User: The target is Stage V sporulation protein S, from the Terrabacteria group.

Target sequence: METLRVSGKSRPNAVAGAIAALLRTQGEVEVQAIGPAAVNQAVKAIAIARGYIVPDQLDLQTQPAFVKLDLEEEERTAVRFTIASYKTQ

Starting minibinder sequence: SSLEEEFKKADKFTMEGMKQYMELFYLLENVHDKILNGESPEESEKEFKKQLSKAAPMTRFLMLNAMKTLKKELLKKLAQ

The predicted pose of the binder on its target:
Amino acid sequence: METLRVSGKSRPNAVAGAIAALLRTQGEVEVQAIGPAAVNQAVKAIAIARGYIVPDQLDLQTQPAFVKLDLEEEERTAVRFTIASYKTQ
Amino acid sequence: SSLEEEFKKADKFTMEGMKQYMELFYLLENVHDKILNGESPEESEKEFKKQLSKAAPMTRFLMLNAMKTLKKELLKKLAQ
């Protein structure tokens, strides 16, 4: 499964295009976001990608999971979005 | 597939929940911006708490974690 890493400065449209491309070709993709601004950009991108795959007769489903980061003194919430497409026909 | 098995274990994050997260994040940023600008955040804080109480459980859980991180960032900015 391919992994896309998103920051708070990532452009949602560009990330959404990458999500849609991977859903079309592989049926699944993982998005990782460290911190709340990155999570917000990832959420925007997933919502946009849903619209991009409608012409392909696809919709998507996602589940978040927390990933612990213990490399820094500060607590950092990292969220992993697992995304899968399914046919709407 | 192992992906389908992962989905069975995890709570779903619905489109409604995602919209709620985006709205809450925007509201929380507005609260913090008012504090940084020396404006009263009281009305914005009430609206944020109201919308948070209505949010889906997964959205609330993600946002509560976001609040901790963003509060630390706010306090650093105020100390400068």

Model: All structures and binding outcomes here are computed predictions, not measurements.

User: The first trial changes binder Ala66 to Asp, in helix 4, where the alanine rests against target Pro36. Should that be considered a downgrade from the start?

Model: No, it is predicted to be essentially a lateral move. Asp66 still meets target Pro36, while binder Lys12 gains a hydrogen bond to target Gln61 and binder Tyr21 reaches target Val43. The site seems to tolerate a small charged residue. The start remains the running best.

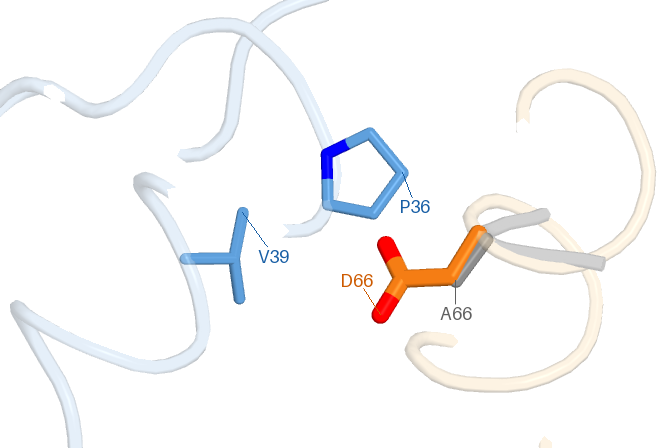
Binder Ala66 to Asp beside target Pro36 and Val39, with the old side chain gray, the new one orange and target residues blue. These views use one predicted model apiece and draw its polar contacts as dashes; the discussion ignores those that don't recur across predictions.

User: In binder helix 4, Phe61 touches target Phe66 and Leu70 touches target Pro36. If Phe61 to Leu and Leu70 to Met were the only differences, would binding remain the same?

Model: No, predicted binding increases, and this becomes the running best. Both positions keep their partners. The smaller leucine or the flexible methionine may fit more comfortably, but neither can be credited alone.

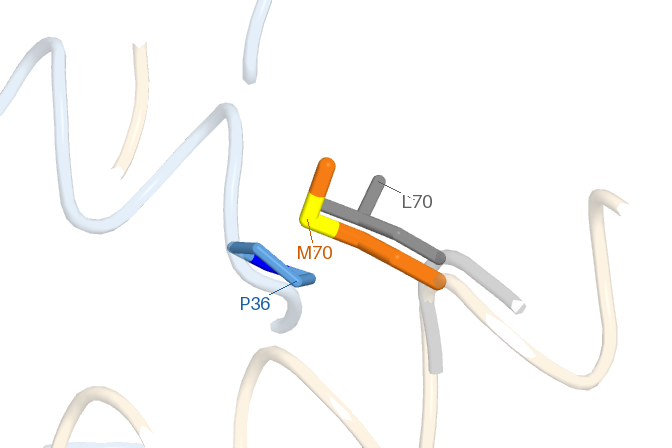
Binder Leu70 to Met beside target Pro36.

User: Suppose binder Lys9 to Tyr and Met15 to Glu were present. Lys9, in helix 1, has no lasting contact, while Met15, in helix 2, lies against target Arg50 and Leu60. Would this be a poorer binder?

Model: Yes, a far poorer one in the prediction, with no reliable placement on the target. Glutamate might seem a match for arginine, but methionine's nonpolar packing may matter more. The tyrosine could also contribute.

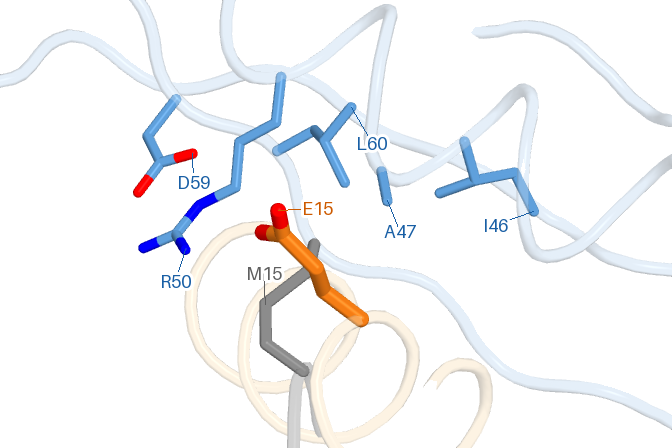
Binder Met15 to Glu, overlaid on the earlier pose near target Ala47, Arg50 and Leu60.

User: Binder loop residue Asp11 grazes target Gln63 and Pro64, and Leu62, in binder helix 4, nestles against target Pro64, Phe66 and Val79. Does Asp11 to Glu with Leu62 to Phe reduce affinity?

Model: Yes, predicted affinity drops sharply, and no dependable complex emerges. Phenylalanine may be too bulky for leucine's hydrophobic niche, though the glutamate's effect cannot be separated.

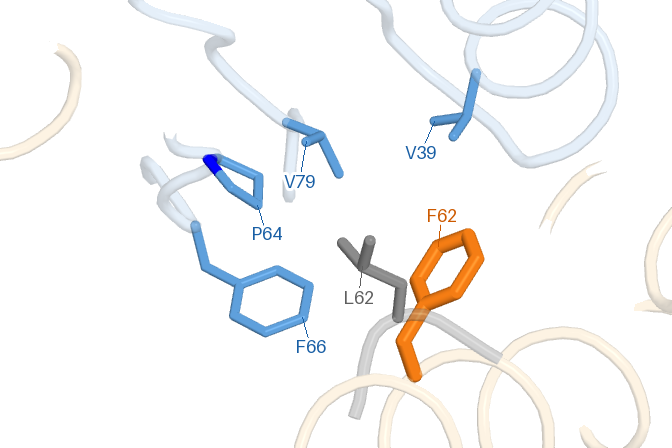
Binder Leu62 to Phe, overlaid on the earlier pose near target Pro64, Phe66 and Val79.

User: In binder helix 2, Met22 touches target Val43 and Lys44, and Phe25 covers target Pro36, Ala37 and Asn40. Tell me plainly whether Met22 to Arg with Phe25 to Leu helps or harms.

Model: It greatly harms predicted binding, leaving the binder's position uncertain. Arginine may be repelled by target Lys44, and leucine may cover less of the target helix than the ring does.

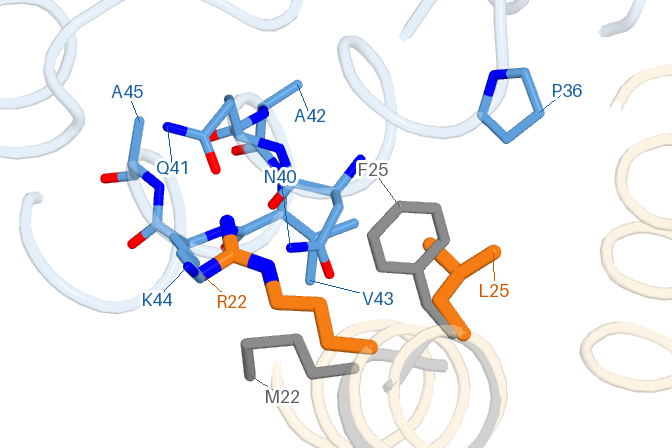
Binder Met22 to Arg and Phe25 to Leu, overlaid on the earlier pose near target Pro36, Asn40, Val43 and Lys44.

User: Binder loop residue Lys12 has no consistent target partner in the running best. Is Lys12 to Ala a downgrade?

Model: No, the prediction is about level, so the running best stays. Alanine only brushes target Thr62, and the lysine side chain appears dispensable.

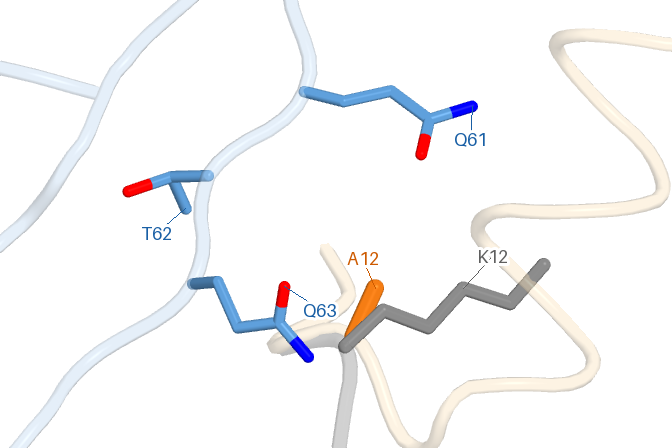
Binder Lys12 to Ala near target Gln61, Thr62 and Gln63.

User: Met58, in binder helix 4, leans on target Pro64. With Met58 to Ser as the only difference, would binding remain the same?

Model: Yes, it is expected to stay about the same, and the mutation is not kept. Serine loses the contact, while binder Phe7 picks up target Pro64, perhaps compensating.

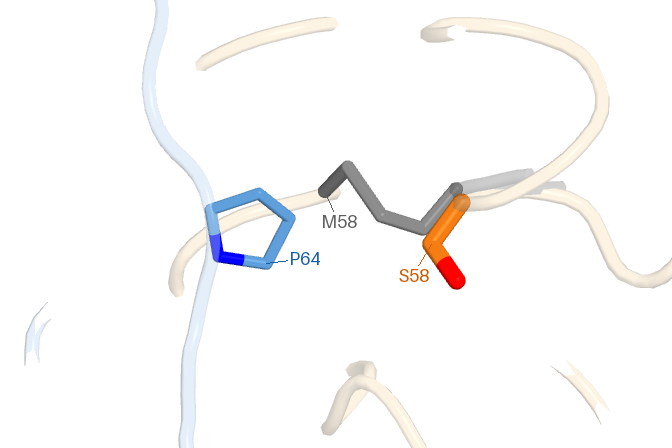
Binder Met58 to Ser near target Pro64.

User: Suppose the binder carried Glu6 to Leu and Phe25 to Leu. Glu6, in helix 1, skims target Gln61 and Gln63, and Phe25 covers target Pro36, Ala37 and Asn40. Would it bind more poorly?

Model: Yes, much more poorly by prediction, with no trustworthy bound arrangement. Both variants containing Phe25 to Leu fare badly, which suggests the ring matters, although neither isolates it.

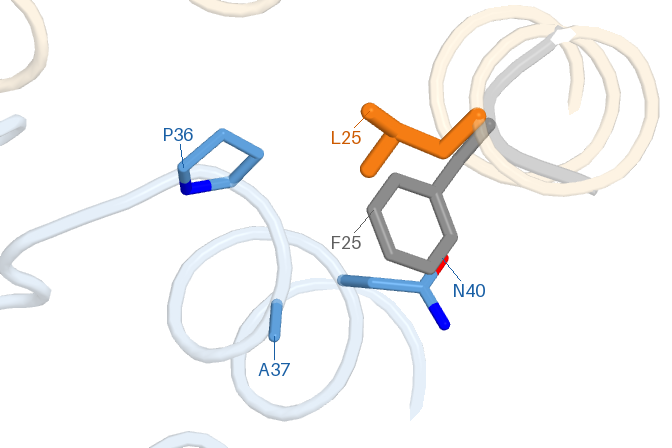
Binder Phe25 to Leu, overlaid on the earlier pose near target Pro36, Ala37 and Asn40.

User: Does binder Asp11 to Gly, at the loop position grazing target Gln63 and Pro64, reduce affinity?

Model: No, computed affinity increases, making this the running best. The Gly11 backbone hydrogen-bonds to target Gln63. Binder Leu3 gains target Phe66 and binder Phe7 gains target Pro64 and Ala65, though binder Tyr21 loses its hydrogen bond to the target Pro36 backbone. Glycine allows backbone angles that other residues resist, which may let the loop settle against the target strand.

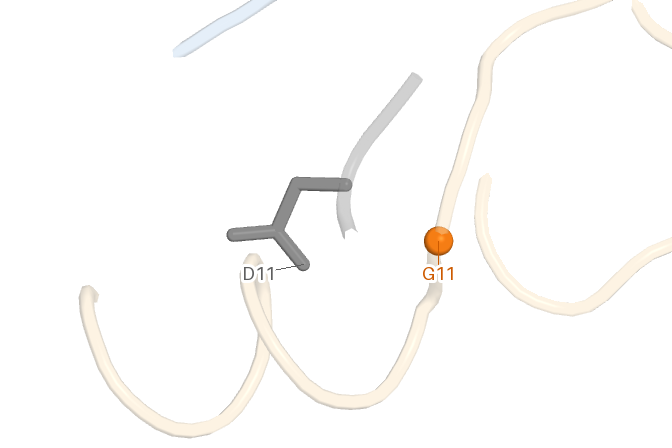
Binder Asp11 to Gly, with no target residue close enough to be drawn.

User: Met18, in binder helix 2, contacts target Val43, Ile46 and Thr62, and binder Leu62 contacts target Pro64, Phe66 and Val79. Tell me whether Met18 to Phe with Leu62 to Val helps or harms.

Model: It harms modelled binding. The binder adopts a different pose, with Phe18 on target Leu4 and Val62 on target Ala18. Enlarging one central side chain while shrinking another may spoil the original fit.

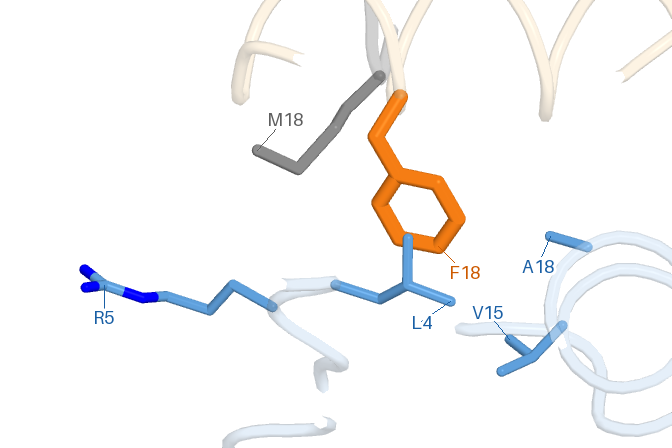
Binder Met18 to Phe near target Leu4, Val15 and Ala18, with the old binder overlaid on the new pose.

User: Phe7, in binder helix 1, now lies along target Pro64, Ala65 and Phe66, while binder Met18 meets target Val43, Ile46 and Thr62. Should Phe7 to Tyr with Met18 to Arg count as a downgrade?

Model: Yes, a large predicted downgrade, without a convincing docked structure. Burying arginine's charge in a mostly nonpolar patch is a plausible cause, though the tyrosine may share responsibility.

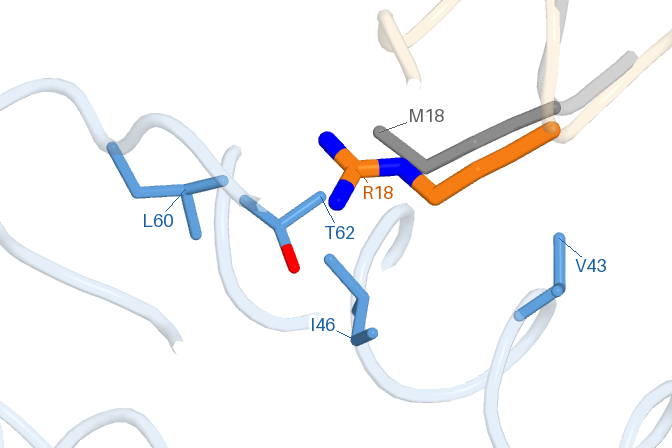
Binder Met18 to Arg, overlaid on the earlier pose near target Val43, Ile46 and Thr62.

User: Binder Met15 now touches target Ala47 and Arg50, and binder Met22 touches target Val43 and Lys44. With only Met15 to Gln and Met22 to Glu, would binding remain the same?

Model: No, it is predicted to fall steeply. The binder sits differently, with Gln15 just reaching target Arg5 and Glu22 touching and hydrogen-bonding to target Ser10. Making both methionines polar probably removes packing that holds the binder on the target helix.

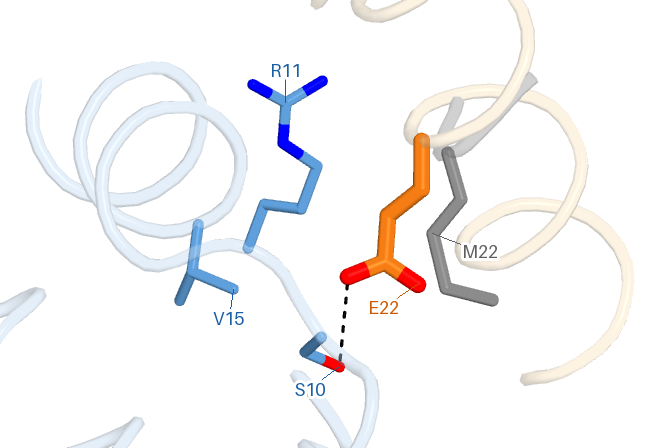
Binder Met22 to Glu near target Ser10, Arg11 and Val15, with the old binder overlaid on the new pose.

User: Leu61 and Asn65, in binder helix 4, both touch target Phe66. Suppose Leu61 to Glu and Asn65 to Leu were present. Would the binder be poorer?

Model: Yes, far poorer as modelled. Both still touch target Phe66, and Leu65 adds target Thr77, so the contacts alone do not explain it. A carboxylate against the aromatic ring may be costly, or leucine may suit position 65 badly.

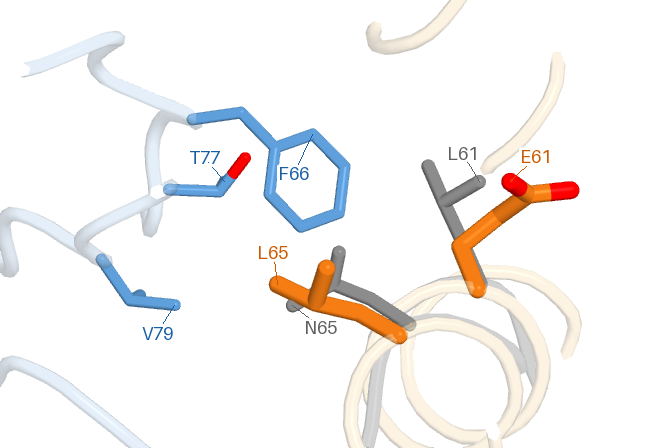
Binder Leu61 to Glu and Asn65 to Leu near target Phe66, Thr77 and Val79.

User: Binder loop residue Phe13 sits among target Val43, Pro64 and Phe81, and binder Phe25 covers target Pro36, Ala37 and Asn40. Does Phe13 to Trp with Phe25 to Tyr reduce affinity?

Model: Yes, predicted affinity decreases. Both rings keep their partners, Trp13 adds a backbone-to-backbone hydrogen bond with target Thr62, and binder Phe7 reaches target Gln63. However, binder Leu3 and Phe7 leave target Phe66, and binder Gly11 loses its bond to target Gln63. The larger tryptophan may displace the loop, though the tyrosine's hydroxyl could also matter.

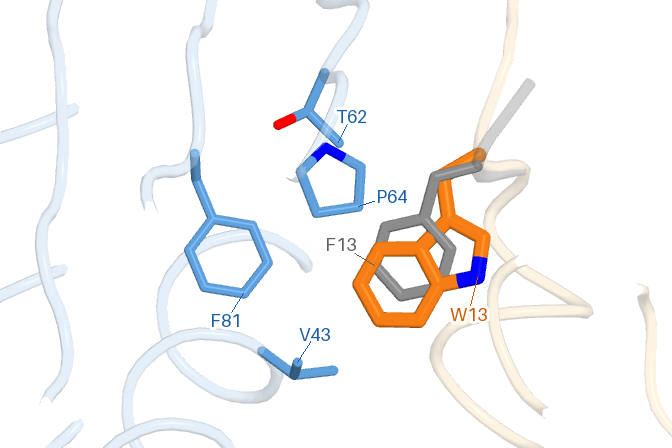
Binder Phe13 to Trp near target Val43, Thr62, Pro64 and Phe81.

User: Leu3, in binder helix 1, rests on target Phe66. Tell me plainly whether Leu3 to Tyr helps or harms.

Model: Neither, really, according to the prediction, so the running best stands. Tyrosine keeps that contact, while binder Met18 loses target Thr62. There seems to be room for a ring, with no evident benefit.

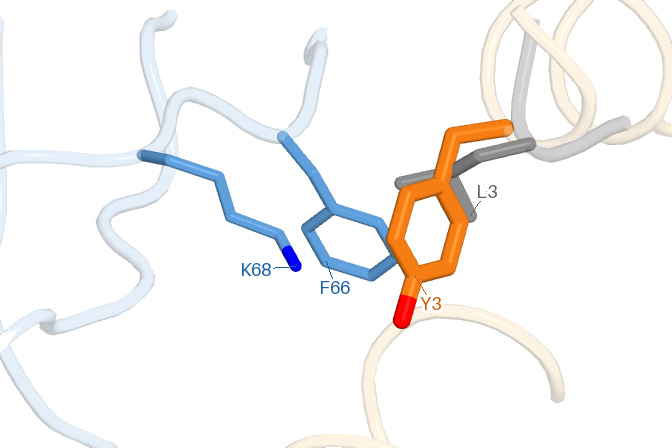
Binder Leu3 to Tyr near target Phe66 and Lys68.

User: Binder Phe7 lies along target Pro64, Ala65 and Phe66, while Tyr26, in binder helix 2, has no stable contact. Is Phe7 to Ser with Tyr26 to Asp a downgrade?

Model: No, it is a predicted upgrade and becomes the running best. Ser7 only grazes target Phe66 and Asp26 only grazes target Asn40, but the binder's Phe13 backbone gains a hydrogen bond to target Gln63. Less bulk might let the loop seat better, although either mutation could be responsible.

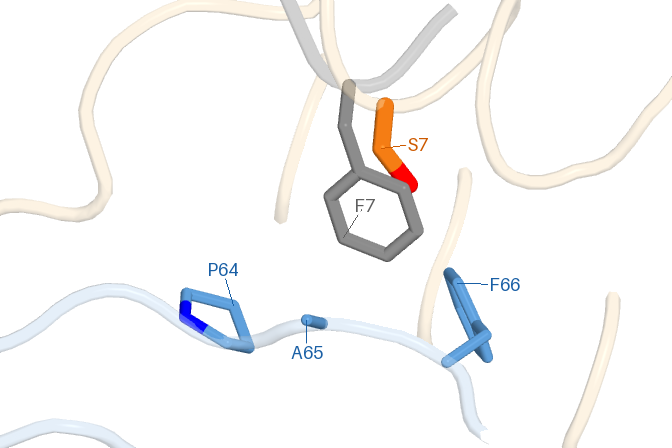
Binder Phe7 to Ser near target Pro64, Ala65 and Phe66.

User: If binder Leu61 to Lys and Asn65 to Leu, both at positions touching target Phe66, were the only differences, would binding remain the same?

Model: No, computed binding decreases. Both retain target Phe66 and Leu65 adds target Thr77, but binder Phe13 loses its backbone bond to target Gln63. Position 61 may disfavor either charge, or the recurring Asn65 to Leu may be the problem.

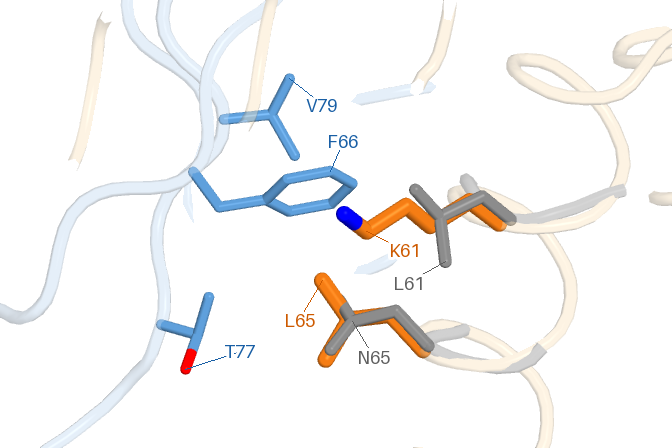
Binder Leu61 to Lys and Asn65 to Leu near target Phe66, Thr77 and Val79.

User: Suppose binder Met18 to Phe and Asn65 to Phe were present. The methionine touches target Val43, Ile46 and Thr62, and the asparagine touches target Phe66. Would the binder be poorer?

Model: Yes, it is predicted to be far poorer. The old partners remain, Phe18 adds target Ala47, and Phe65 adds target Thr77. Binder Tyr21 regains its bond to the target Pro36 backbone, but binder Phe13 loses its bond to target Gln63. The rings may strain the fit even while touching more residues.

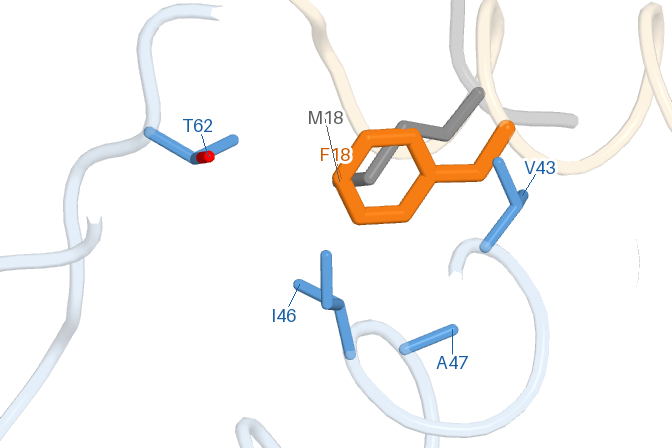
Binder Met18 to Phe near target Val43, Ile46, Ala47 and Thr62.

User: Which design is best overall?

Model: The one carrying Phe7 to Ser, Asp11 to Gly, Tyr26 to Asp, Phe61 to Leu and Leu70 to Met. Its predicted binding is far better than the start's, and its interface is confidently modelled.

Final sequence: SSLEEESKKAGKFTMEGMKQYMELFDLLENVHDKILNGESPEESEKEFKKQLSKAAPMTRLLMLNAMKTMKKELLKKLAQ

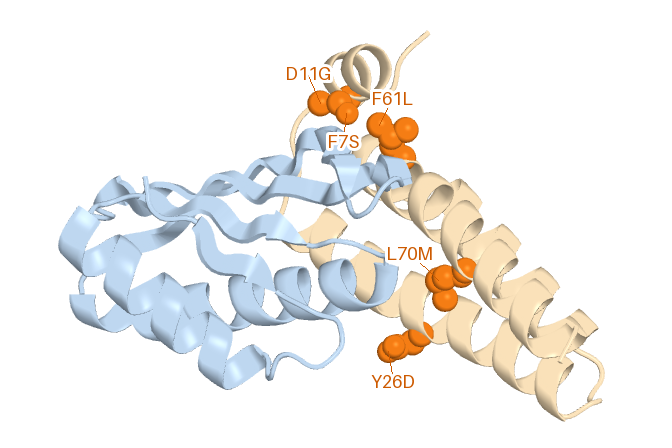
The final complex, with the target pale blue, the binder pale orange and side chains that differ from the start as orange spheres.

User: What does this target want from a binder?

Model: The predictions favor a largely hydrophobic face with closely fitted side chains. Binder Met15, Met18, Tyr21, Met22 and Phe25 supply flexible nonpolar chains and rings along the target helix from Pro36 to Arg50, and binder Ala66, Thr69 and Met70 gather around target Pro36. Binder Phe13 sets a ring among target Val43, Pro64 and Phe81. Target Phe66 is met by medium-sized binder residues: Leu3, Leu61, Leu62 and the polar Asn65.

They also favor a binder loop whose backbone, at Gly11 and Phe13, hydrogen-bonds to target Gln63, and small polar residues at binder positions 7 and 26, taken together. Binder positions 3, 12, 58 and 66 tolerate the substitutions tried.

In the binder, they disfavor polar or charged replacements for Met15, Met18 and Met22, charge at 61, resizing Leu62, replacing Phe25, and extra bulk at 13, 18 or 65. These cautions all come from paired mutations, so each is an inference. Additional contacts alone do not ensure better predicted binding.